# Mutating an antibody Fv against a Pseudomonas NIPSNAP domain-containing protein

The target, a NIPSNAP domain-containing protein from Pseudomonas (residues cited without a prefix): MITCHVRYVIDPYQLPAFENYSRQWIRVVTRMGGNHHGYFLPAEGANNIAYCLFSFSNLADYERYRSEAEVDPECVELVTQASEQKFILSYERSFLRPVLV

The starting Fv (heavy chain H:, light chain L:, each numbered sequentially): VH: QVQLQQPGAELVKPGASVKLSCKASGYTFTSYRMNWVKQRPGQGLEWIGNIRPRYGITNYNERFKSKATLTVDTSSSTAYMQLSSLTSDDSAVYYCARTDIKYGAIEYWGQGTLVTVSA VL: EIVMTQAAPSVPVTPGESVSISCRSSKSVLLGRRLTMLYWFLQRPGQSPQLLIYRASERASGVPDRFSGSGSGTAFTLRISRVEAEDVGVYYCLQTLELPYTFGAGTKLELK

Backbone model:
């Protein structure tokens, strides 16, 4: 199993837009075969950093998801929303091996 | 089938405001962006802005930001555009047009409302 | 703001001929690696605009195959083979990569 971690730098004055975006991505990733572990928005401390985590069985399945997402109408609409509203300033994606107890 | 119903014409006085309606049917109103487009007589098309009806999130062309206000009434599946401080430059046909998710494009257009600003 | 330029304001054509209509953008309209956010519309006299081509090259549902789109980056072409009388009207390109969405000024197709 491989876990994708995304760290977002967001516009803190657009948190409602980012939250709406996050709820939609949870549904869409799940529909496309991923196991979404949620988005984590600012609560205390920095007001502009958010995270999400989701998993696939392996990197091949993740790569297949990415390729399909490039043409999936709902994914394209979400990318368009983020681009037009500019609530994401930057992001960093990492791939992690989970350790579960 | 998707339909966007607009009134055919509005006659208004300079300095007044007008609120144009666009009644949607045949689809889930809250799931699709609604665009508004201006066309002066014999002229091209100009994008005014759009609205995402679920939360009322708007985007405006800067040229229209002080002129147009986009709203929705989700209970009646109706989009609205209010035009303020009307002048003769505002005389035009105003279209509402829905973005299609499959194409990512503005696909479904109303028939347009002719706004005439006359003393 | 992305400026969309349709250099020809009108193009006369004889029925049965083929014609090309050009559109240029002031910057690339490519979203990511594969999506060109460029669209073509036809507005027939007295009618609302009709989507013809999406993503630069794909025909919308119900559009005859005599309409084709091509181009990439900043230069785009709509080709109409074997023009018919019903093709008369004004053709607009549209970009939706960036706000504000911008149309070209239009190219009027006229029968000789």
């Amino acid at each position: 199993m491989i876990t994708c971690h995304v760290r977002y730098v967001i516009d803190p004055y657009q948190l409602p837009a980012f939250e709406n975006y996050s709820r939609q991505w949870i549904r869409v990733v799940t529909r496309m075969g991923g196991n979404h572990h949620g988005y984590f928005l600012p609560a205390e401390g920095a007001n502009n950093i958010a995270y999400c985590l989701f998993s696939f069985s392996n990197l091949a399945d993740y790569e297949r998801y990415r390729s399909e997402a490039e043409v999936d109408p709902e994914c394209v609409e979400l990318v368009t929303q983020a681009s037009e509203q500019k609530f994401i300033l930057s992001y960093e994606r990492s791939f992690l091996r989970p350790v579960l107890v | 089938q998707v339909q966007l119903q607009q009134p055919g014409a509005e006659l208004v006085k300079p300095g007044a405001s007008v609120k144009l309606s666009c009644k949607a049917s045949g689809y889930t109103f809250t799931s699709y962006r609604m665009n508004w487009v201006k066309q002066r007589p014999g002229q091209g098309l100009e994008w005014i802005g759009n609205i995402r009806p679920r939360y009322g999130i708007t985007n405006y062309n800067e040229r229209f930001k002080s002129k147009a206000t986009l709203t929705v009434d989700t209970s009646s599946s109706t989009a609205y555009m209010q035009l303020s401080s009307l002048t003769s430059d505002d005389s035009a046909v105003y279209y509402c047009a829905r973005t299609d998710i499959k194409y990512g494009a503005i696909e479904y257009w109303g028939q347009g409302t002719l706004v005439t600003v006359s003393a | 703001e992305i400026v969309m330029t349709q250099a020809a304001p009108s193009v006369p054509v004889t029925p049965g001929e083929s014609v090309s209509i050009s559109c240029r953008s002031s910057k690339s309209v490519l979203l990511g690696r594969r999506l060109t956010m460029l669209y073509w519309f036809l507005q027939r006299p007295g009618q609302s605009p009709q989507l013809l081509i999406y993503r630069a090259s794909e025909r919308a549902s119900g559009v005859p195959d005599r309409f084709s789109g091509s181009g990439s980056g900043t230069a785009f072409t709509l080709r109409i083979s074997r023009v018919e009388a019903e093709d008369v009207g004004v053709y607009y390109c549209l970009q939706t990569l960036e706000l504000p969405y911008t149309f070209g000024a239009g190219t009027k197709l006229e029968l000789k």

Structures and outcomes alike come from computational prediction of the interface, with nothing measured in a laboratory.

## Contacts around E70, E84 and Q85

Step 1 applies H:R52→D + L:L31→P to the starting design, the first parent. H:R52 forms salt bridges with E77 and E84 and rests against Q81, while L:L31 has no consistent target contact. Predicted affinity is far lower, and the parent stays. No reliable pose emerges, but aspartate would plausibly repel both glutamates, and proline may distort CDR-L1.

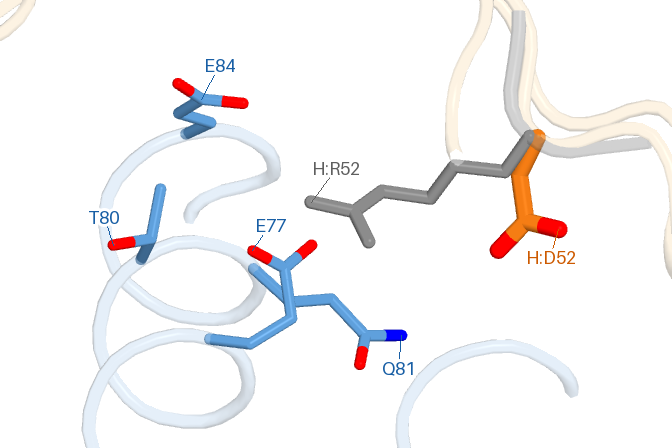
H:R52→D overlaid on the parent's pose near E77, Q81 and E84, with the old side chain gray, the new one orange and target residues blue. These views use one predicted model apiece and draw its polar contacts as dashes; the text counts only contacts that most of the models share.

Step 2 is H:I57→L + L:R33→N + L:Y101→K. H:I57 lies against Q85, L:R33 pairs with E70, and L:Y101 both packs against and hydrogen-bonds to E84. The set is predicted to diminish binding sharply and is dropped. The variant cannot be placed with confidence; removing two polar partners of target glutamates seems a likelier cause than the conservative leucine.

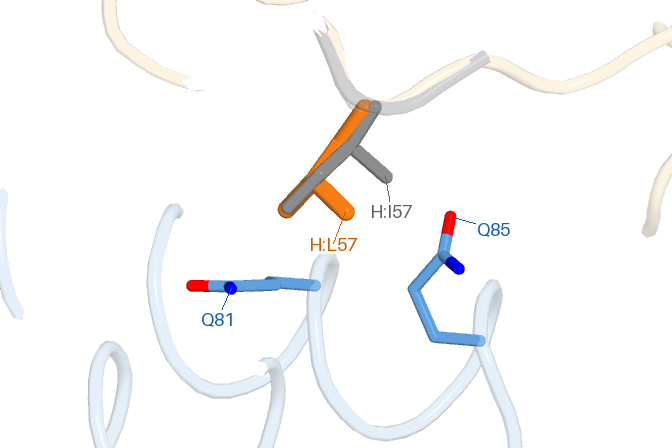
H:I57→L beside Q81 and Q85, overlaid on the parent's pose.

In step 3, H:A105→D + L:R33→K changes an alanine with no regular contact and the arginine bridging to E70. This is expected to reduce affinity, so the parent is retained. The new contacts are uncertain. Lysine keeps the charge but may not reproduce arginine's hydrogen-bond geometry, and an added aspartate may suit this acidic surface poorly.

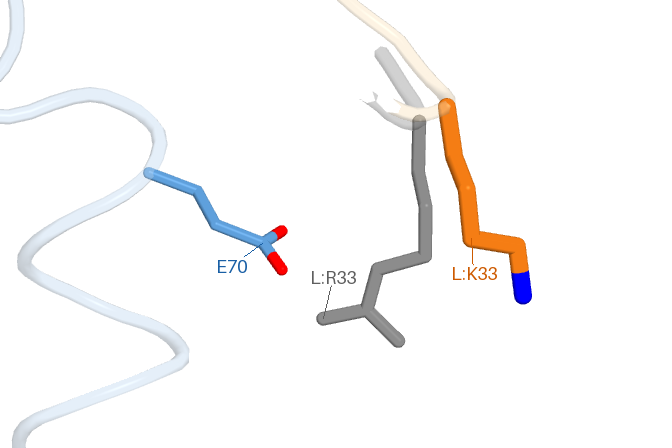
L:R33→K beside E70, overlaid on the parent's pose.

Step 4, H:N59→G + L:L35→K, replaces an asparagine hydrogen-bonded to Q85 and a leucine packed against V76. Predicted affinity falls steeply, and neither mutation is kept. With no dependable pose, the reason is inferred from chemistry: glycine has no side chain to bond with, and lysine brings a charge to a nonpolar contact.

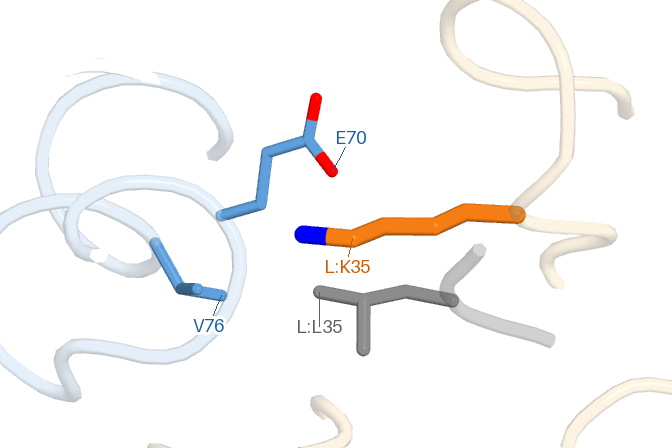
L:L35→K with E70 and V76.

Step 5 introduces H:R52→Y + H:G104→S. The arginine bridges to E77 and E84 and touches Q81, whereas the glycine makes no lasting contact. The pair is predicted to boost binding, and the variant becomes the parent. H:Y52 packs across Q81, E84 and Q85 and hydrogen-bonds to E84, which also gains a bond from H:N50. H:S104 only grazes P73 and V76. A ring lying along the helix may more than repay the lost salt bridges, especially as H:R33 already pairs with both glutamates, although the serine could contribute too.

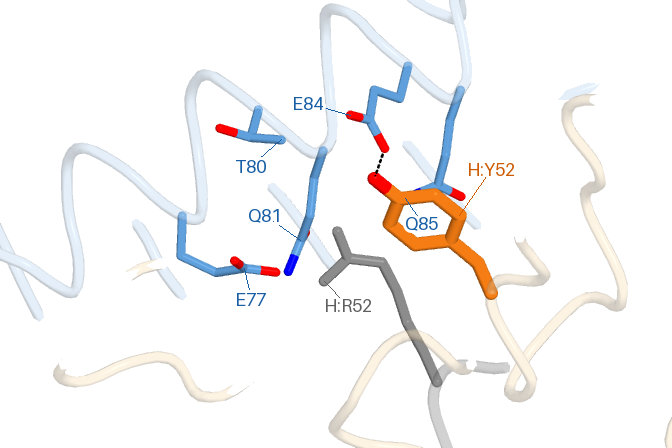
H:R52→Y with E77, Q81, E84 and Q85.

Step 6 combines H:I57→T + L:M37→R. The isoleucine sits against Q85, and the methionine has no stable partner on the target. Predicted affinity is higher, and both mutations carry forward. H:T57 keeps the Q85 packing and adds a hydrogen bond, while L:R37 bonds to T80. L:R33 and L:R34 gain backbone hydrogen bonds to E70, though L:R34 loses its salt bridge there and H:Y55 leaves N20. The new polar contacts presumably outweigh these losses.

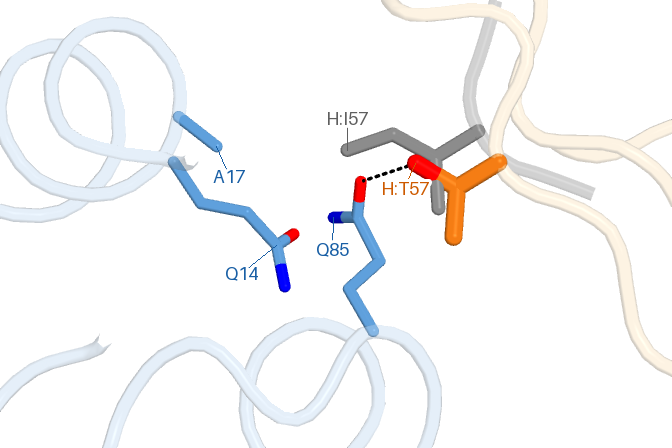
H:I57→T with Q14, A17 and Q85.

## The helices from E63 to Q85

Step 7 is H:K102→Y + L:R33→Y. H:K102 just brushes P73, while L:R33 now forms salt bridges with E63 and E70 and a backbone hydrogen bond to E70. The mutations are expected to reduce affinity greatly and are discarded. No trustworthy pose is obtained, but a neutral tyrosine is unlikely to replace a cation between two carboxylates.

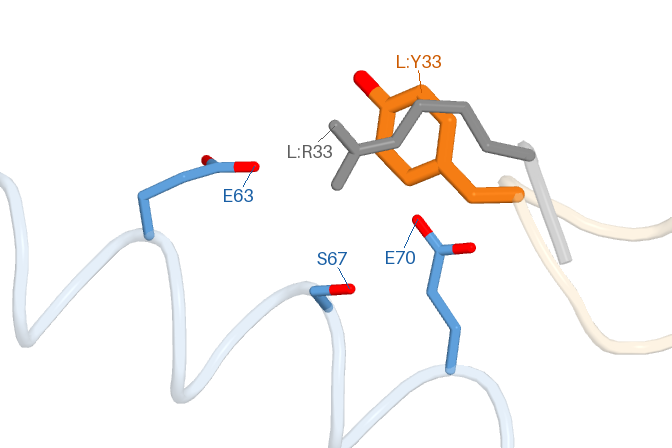
L:R33→Y near E63, S67 and E70, overlaid on the parent's pose.

In step 8, H:N59→F + L:R37→L replaces residues that hydrogen-bond to the E84 backbone and to T80, respectively. Predicted affinity is much lower, leaving the parent in place. The binding geometry is unresolved. Neither new side chain can form those bonds, and phenylalanine may also crowd the end of the helix.

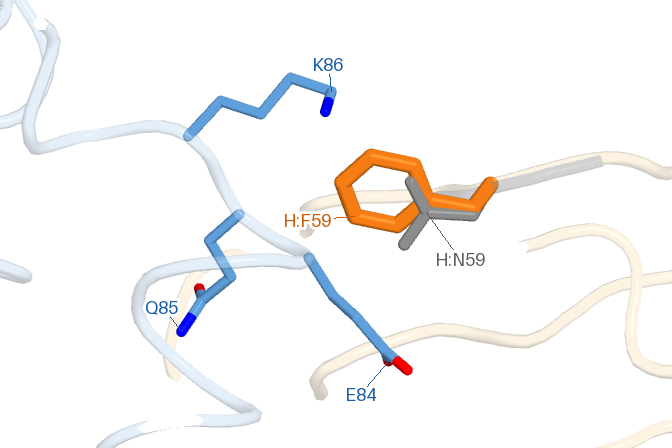
H:N59→F near E84, Q85 and K86, overlaid on the parent's pose.

Step 9 makes H:R33→N + H:S104→G + L:L35→R. H:R33 pairs with E77 and E84, and the other two residues both lie against V76. The combination is predicted to diminish binding severely and is not kept. The variant has no convincing pose. Losing the salt bridges and disturbing the packing around V76 could each be responsible.

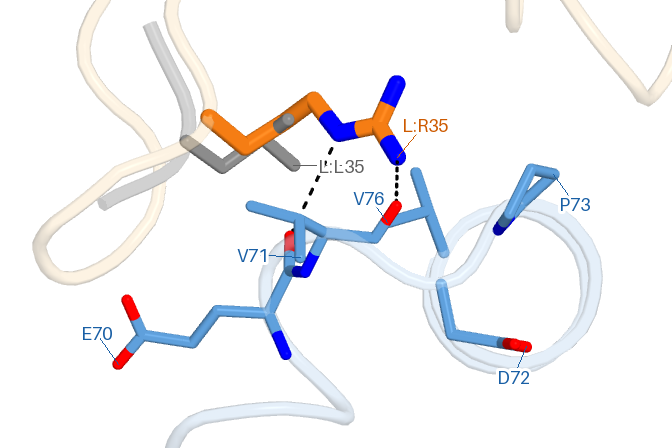
L:L35→R with E70, V71, P73 and V76.

## The P16–N20 edge and the surface near T80

Step 10 brings H:N50→L + H:Y55→F + H:I101→N + L:L31→F. H:N50 hydrogen-bonds to E84, and H:Y55 bonds to the P16 backbone while covering P16 and A17. H:I101 rests on E77, and L:L31 scarcely reaches E70. Together they are expected to enhance affinity, giving a new parent. H:L50 lightly touches E84, H:F55 covers P16, A17 and N20, H:N101 stays on E77, and L:F31 packs against V76 and V79. H:Y103 also gains contacts with V71 and P73, while L:R33 and L:R34 lose their backbone bonds to E70. Broader nonpolar packing may offset the lost hydrogen bonds, but no single mutation can be credited.

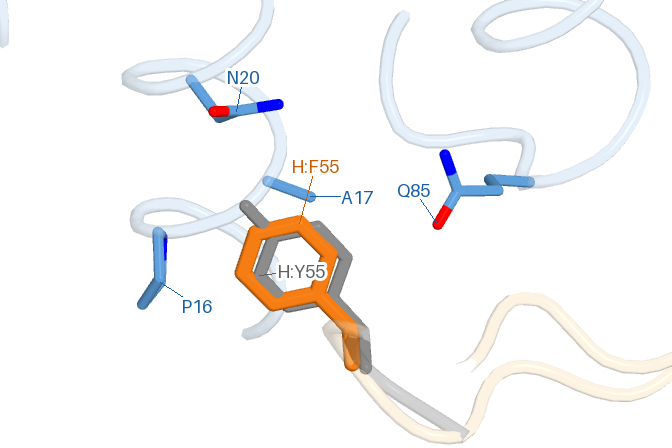
H:Y55→F with P16, A17 and N20.

Step 11, H:R54→Q + H:F55→D, alters an arginine in marginal contact with N20 and the ring covering P16, A17 and N20. Predicted affinity is far lower, and the parent stands. H:Q54 hydrogen-bonds to N20, but H:D55 only skims A17 and Q85. H:N101 loses its contact with E77, and L:R34 a bond to S67. A small charged side chain is probably a poor replacement for a ring over proline and alanine.

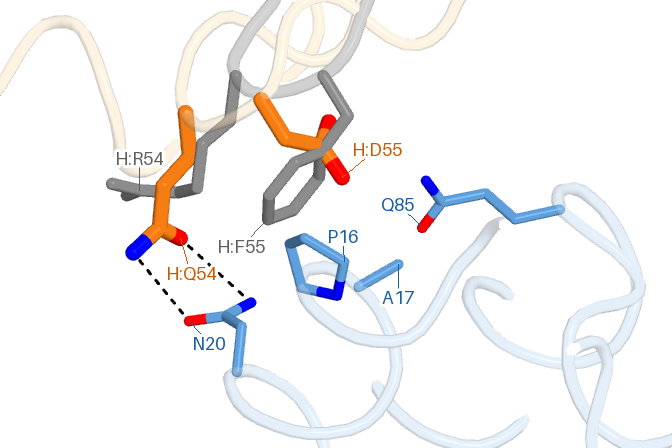
H:R54→Q + H:F55→D with P16, A17, N20 and Q85.

Step 12 is H:L50→P + L:R37→I. The leucine grazes E84, and the arginine packs against and bonds to T80. The pair is predicted to diminish binding and is set aside. H:P50 still grazes E84, whereas L:I37 has no persistent contact. H:Y103 loses V71, although H:S104 gains a bond to E77 and L:R55 one to the V71 backbone. The short, branched isoleucine may lack the reach needed here, or proline may strain the base of CDR-H2.

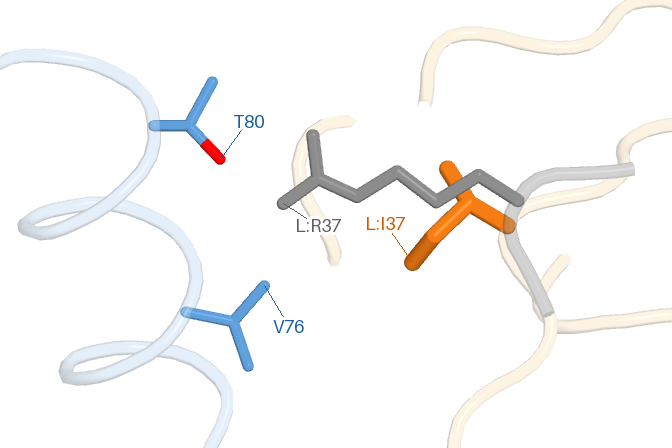
L:R37→I with V76 and T80.

Step 13 applies H:F55→Y + H:T99→V + L:T96→G. H:F55 covers P16, A17 and N20, and neither threonine engages the target consistently. Predicted affinity is higher, so this variant becomes the parent. The restored H:Y55 lies on P16 and A17, while H:V99 and L:G96 remain without regular contacts. H:R33 and H:L50 gain packing against E84 and H:S104 bonds to E77, as H:Y103 releases V71 and P73. The mutated residues' own contacts do not explain the gain; an indirect adjustment of the loops is possible.

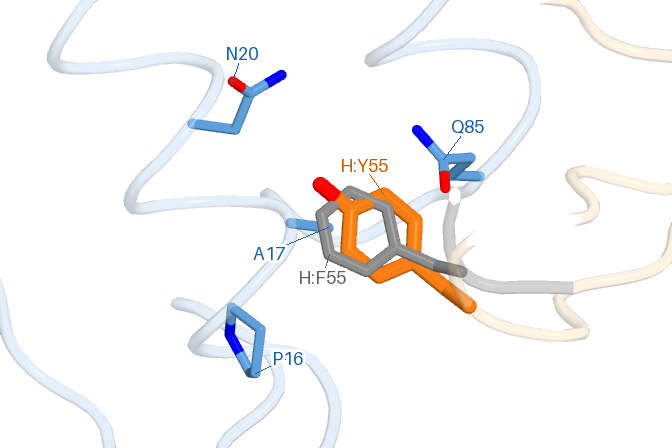
H:F55→Y with P16, A17 and N20.

In step 14, L:T36→S + L:R37→M changes a threonine with no settled contact and the arginine bonded to T80. The pair is predicted to boost binding and is carried forward. L:S36 likewise has no regular partner, but L:M37 now packs against V76. L:F31 gains packing with E70 and V76, and L:L35 with V71, while hydrogen bonds from L:R34 to E70 and L:R55 to V71 disappear. Flexible methionine may complete a nonpolar cluster around V76. Its return also suggests that the T80 bond is dispensable.

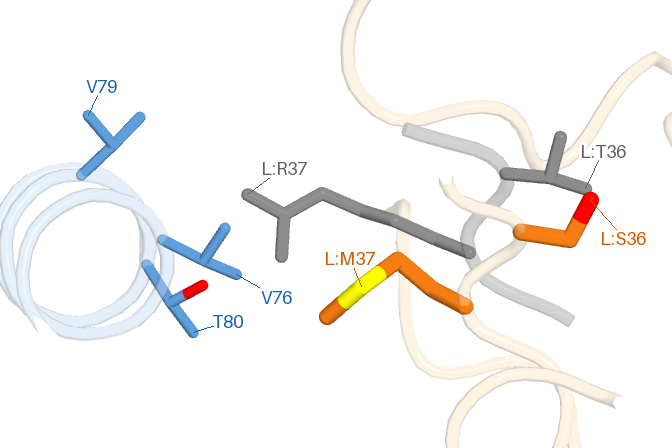
L:T36→S + L:R37→M with V76, V79 and T80.

## The E77/E84 pair and the V76/V79 patch

Step 15 introduces H:R33→K + H:L50→F. Both parent residues pack against E84, and the arginine forms salt bridges with E77 and E84. The change is expected to reduce affinity substantially and is not adopted. H:K33 bridges only to E84, which H:F50 also touches. H:Y52 loses its E84 packing, H:S104 its E77 bond, and L:F31 its E70 contact. Lysine apparently cannot span both glutamates, and the larger ring may displace its neighbors.

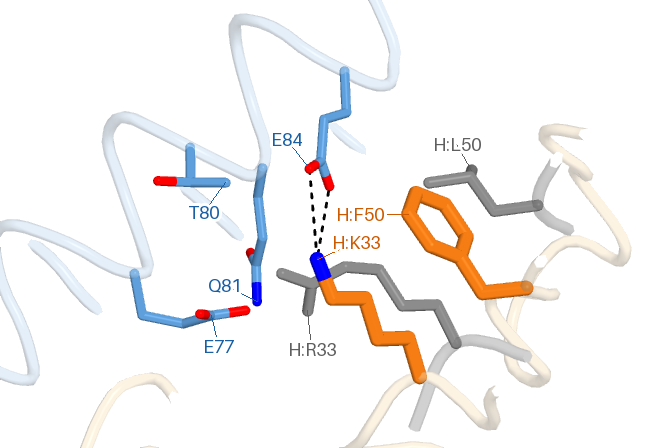
H:R33→K + H:L50→F with E77, T80, Q81 and E84.

Step 16 is H:R54→K + L:F31→Y. H:R54 has no sustained contact, while L:F31 lies against E70, V76 and V79. Predicted affinity is essentially unchanged, and the parent is retained. H:K54 stays unengaged and L:Y31 touches the same residues, suggesting that the ring does the packing and the hydroxyl is tolerated.

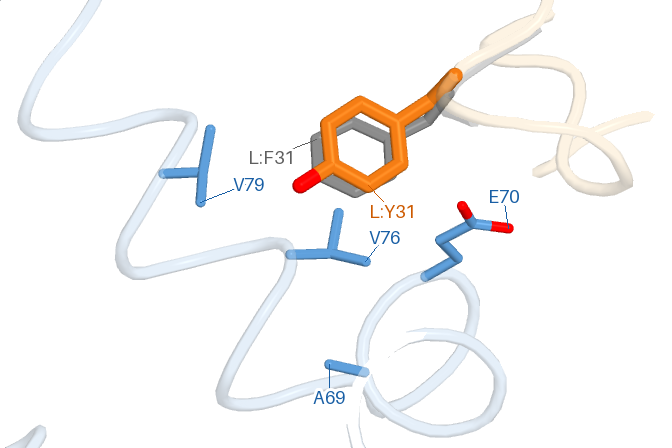
L:F31→Y with E70, V76 and V79.

Step 17 makes H:R33→D + H:N101→S, replacing the arginine that spans E77 and E84 and the asparagine resting on E77. Predicted affinity drops markedly, and both mutations are discarded. The Fv adopts a different pose, in which H:D33 has no stable contact and H:S101 merely brushes D72 and P73. Charge reversal opposite the two glutamates probably disfavors the parent's orientation.

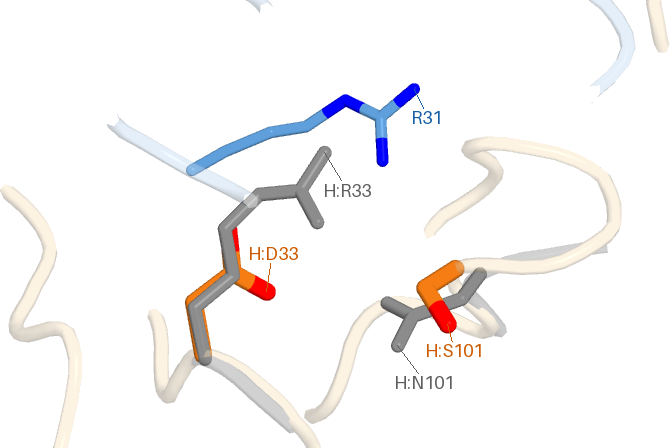
H:R33→D + H:N101→S with target R31, the parent superimposed on the variant.

Step 18 combines H:Y52→Q + H:N59→R + L:F31→V. H:Y52 covers Q81, E84 and Q85 and bonds to E84, H:N59 bonds to the E84 backbone, and L:F31 covers E70, V76 and V79. The set is predicted to diminish binding greatly, and the parent stays. In the altered pose that results, H:Q52 is disengaged, H:R59 grazes T30, and L:V31 sits against E74 and L78. Losing both rings may remove packing that sets the orientation, though the arginine may also fit poorly.

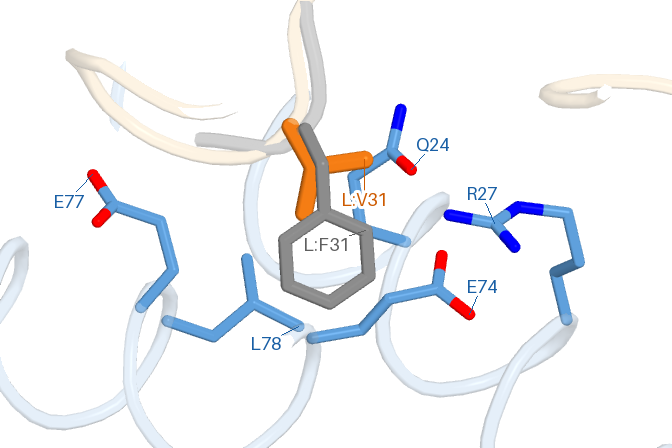
L:F31→V with Q24, R27, E74 and L78, the parent superimposed on the variant.

## The interface as a whole

The best design is the step 14 variant, with far higher predicted affinity than the start and a confidently modelled interface. It carries H:N50→L + H:R52→Y + H:I57→T + H:T99→V + H:I101→N + H:G104→S + L:L31→F + L:T36→S + L:T96→G.

Its sequence: VH: QVQLQQPGAELVKPGASVKLSCKASGYTFTSYRMNWVKQRPGQGLEWIGLIYPRYGTTNYNERFKSKATLTVDTSSSTAYMQLSSLTSDDSAVYYCARVDNKYSAIEYWGQGTLVTVSA VL: EIVMTQAAPSVPVTPGESVSISCRSSKSVLFGRRLSMLYWFLQRPGQSPQLLIYRASERASGVPDRFSGSGSGTAFTLRISRVEAEDVGVYYCLQGLELPYTFGAGTKLELK

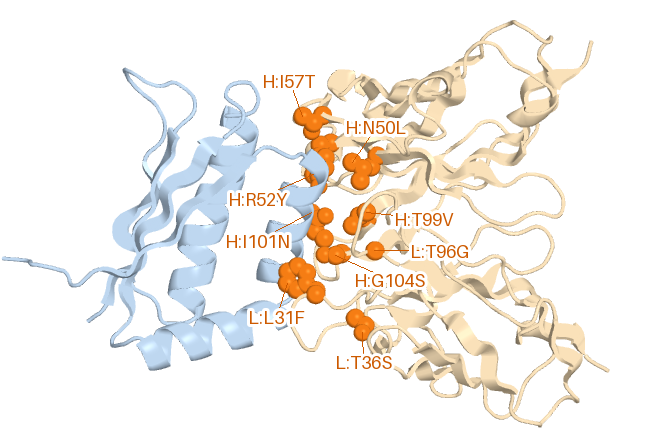
The final complex, with the target pale blue, the binder pale orange and side chains that differ from the start as orange spheres.

Because every step changes several residues, the preferences at single positions are inferences. The predictions favor an arginine at each of two acidic sites: H:R33 between E77 and E84, and L:R33 between E63 and E70. Around Q81, E84 and Q85, they favor tyrosines that both pack and hydrogen-bond (H:Y52, L:Y101), supported by small polar residues (H:T57, H:N59) and leucines (H:L50, L:L99). H:N101 and H:S104 add contacts with E77.

The valines V71, V76 and V79 are best matched by nonpolar side chains in CDR-L1: L:L35, L:M37 and an aromatic ring at L:31. The P16/A17 edge likewise suits tyrosine or phenylalanine at H:55.

The predictions disfavor replacing H:R33 or L:R33, even with lysine, and adding aspartate opposite this acidic surface. They also argue against a positive charge at L:35, against glycine or bulky residues at H:59, and against removing the rings that pack along the helices.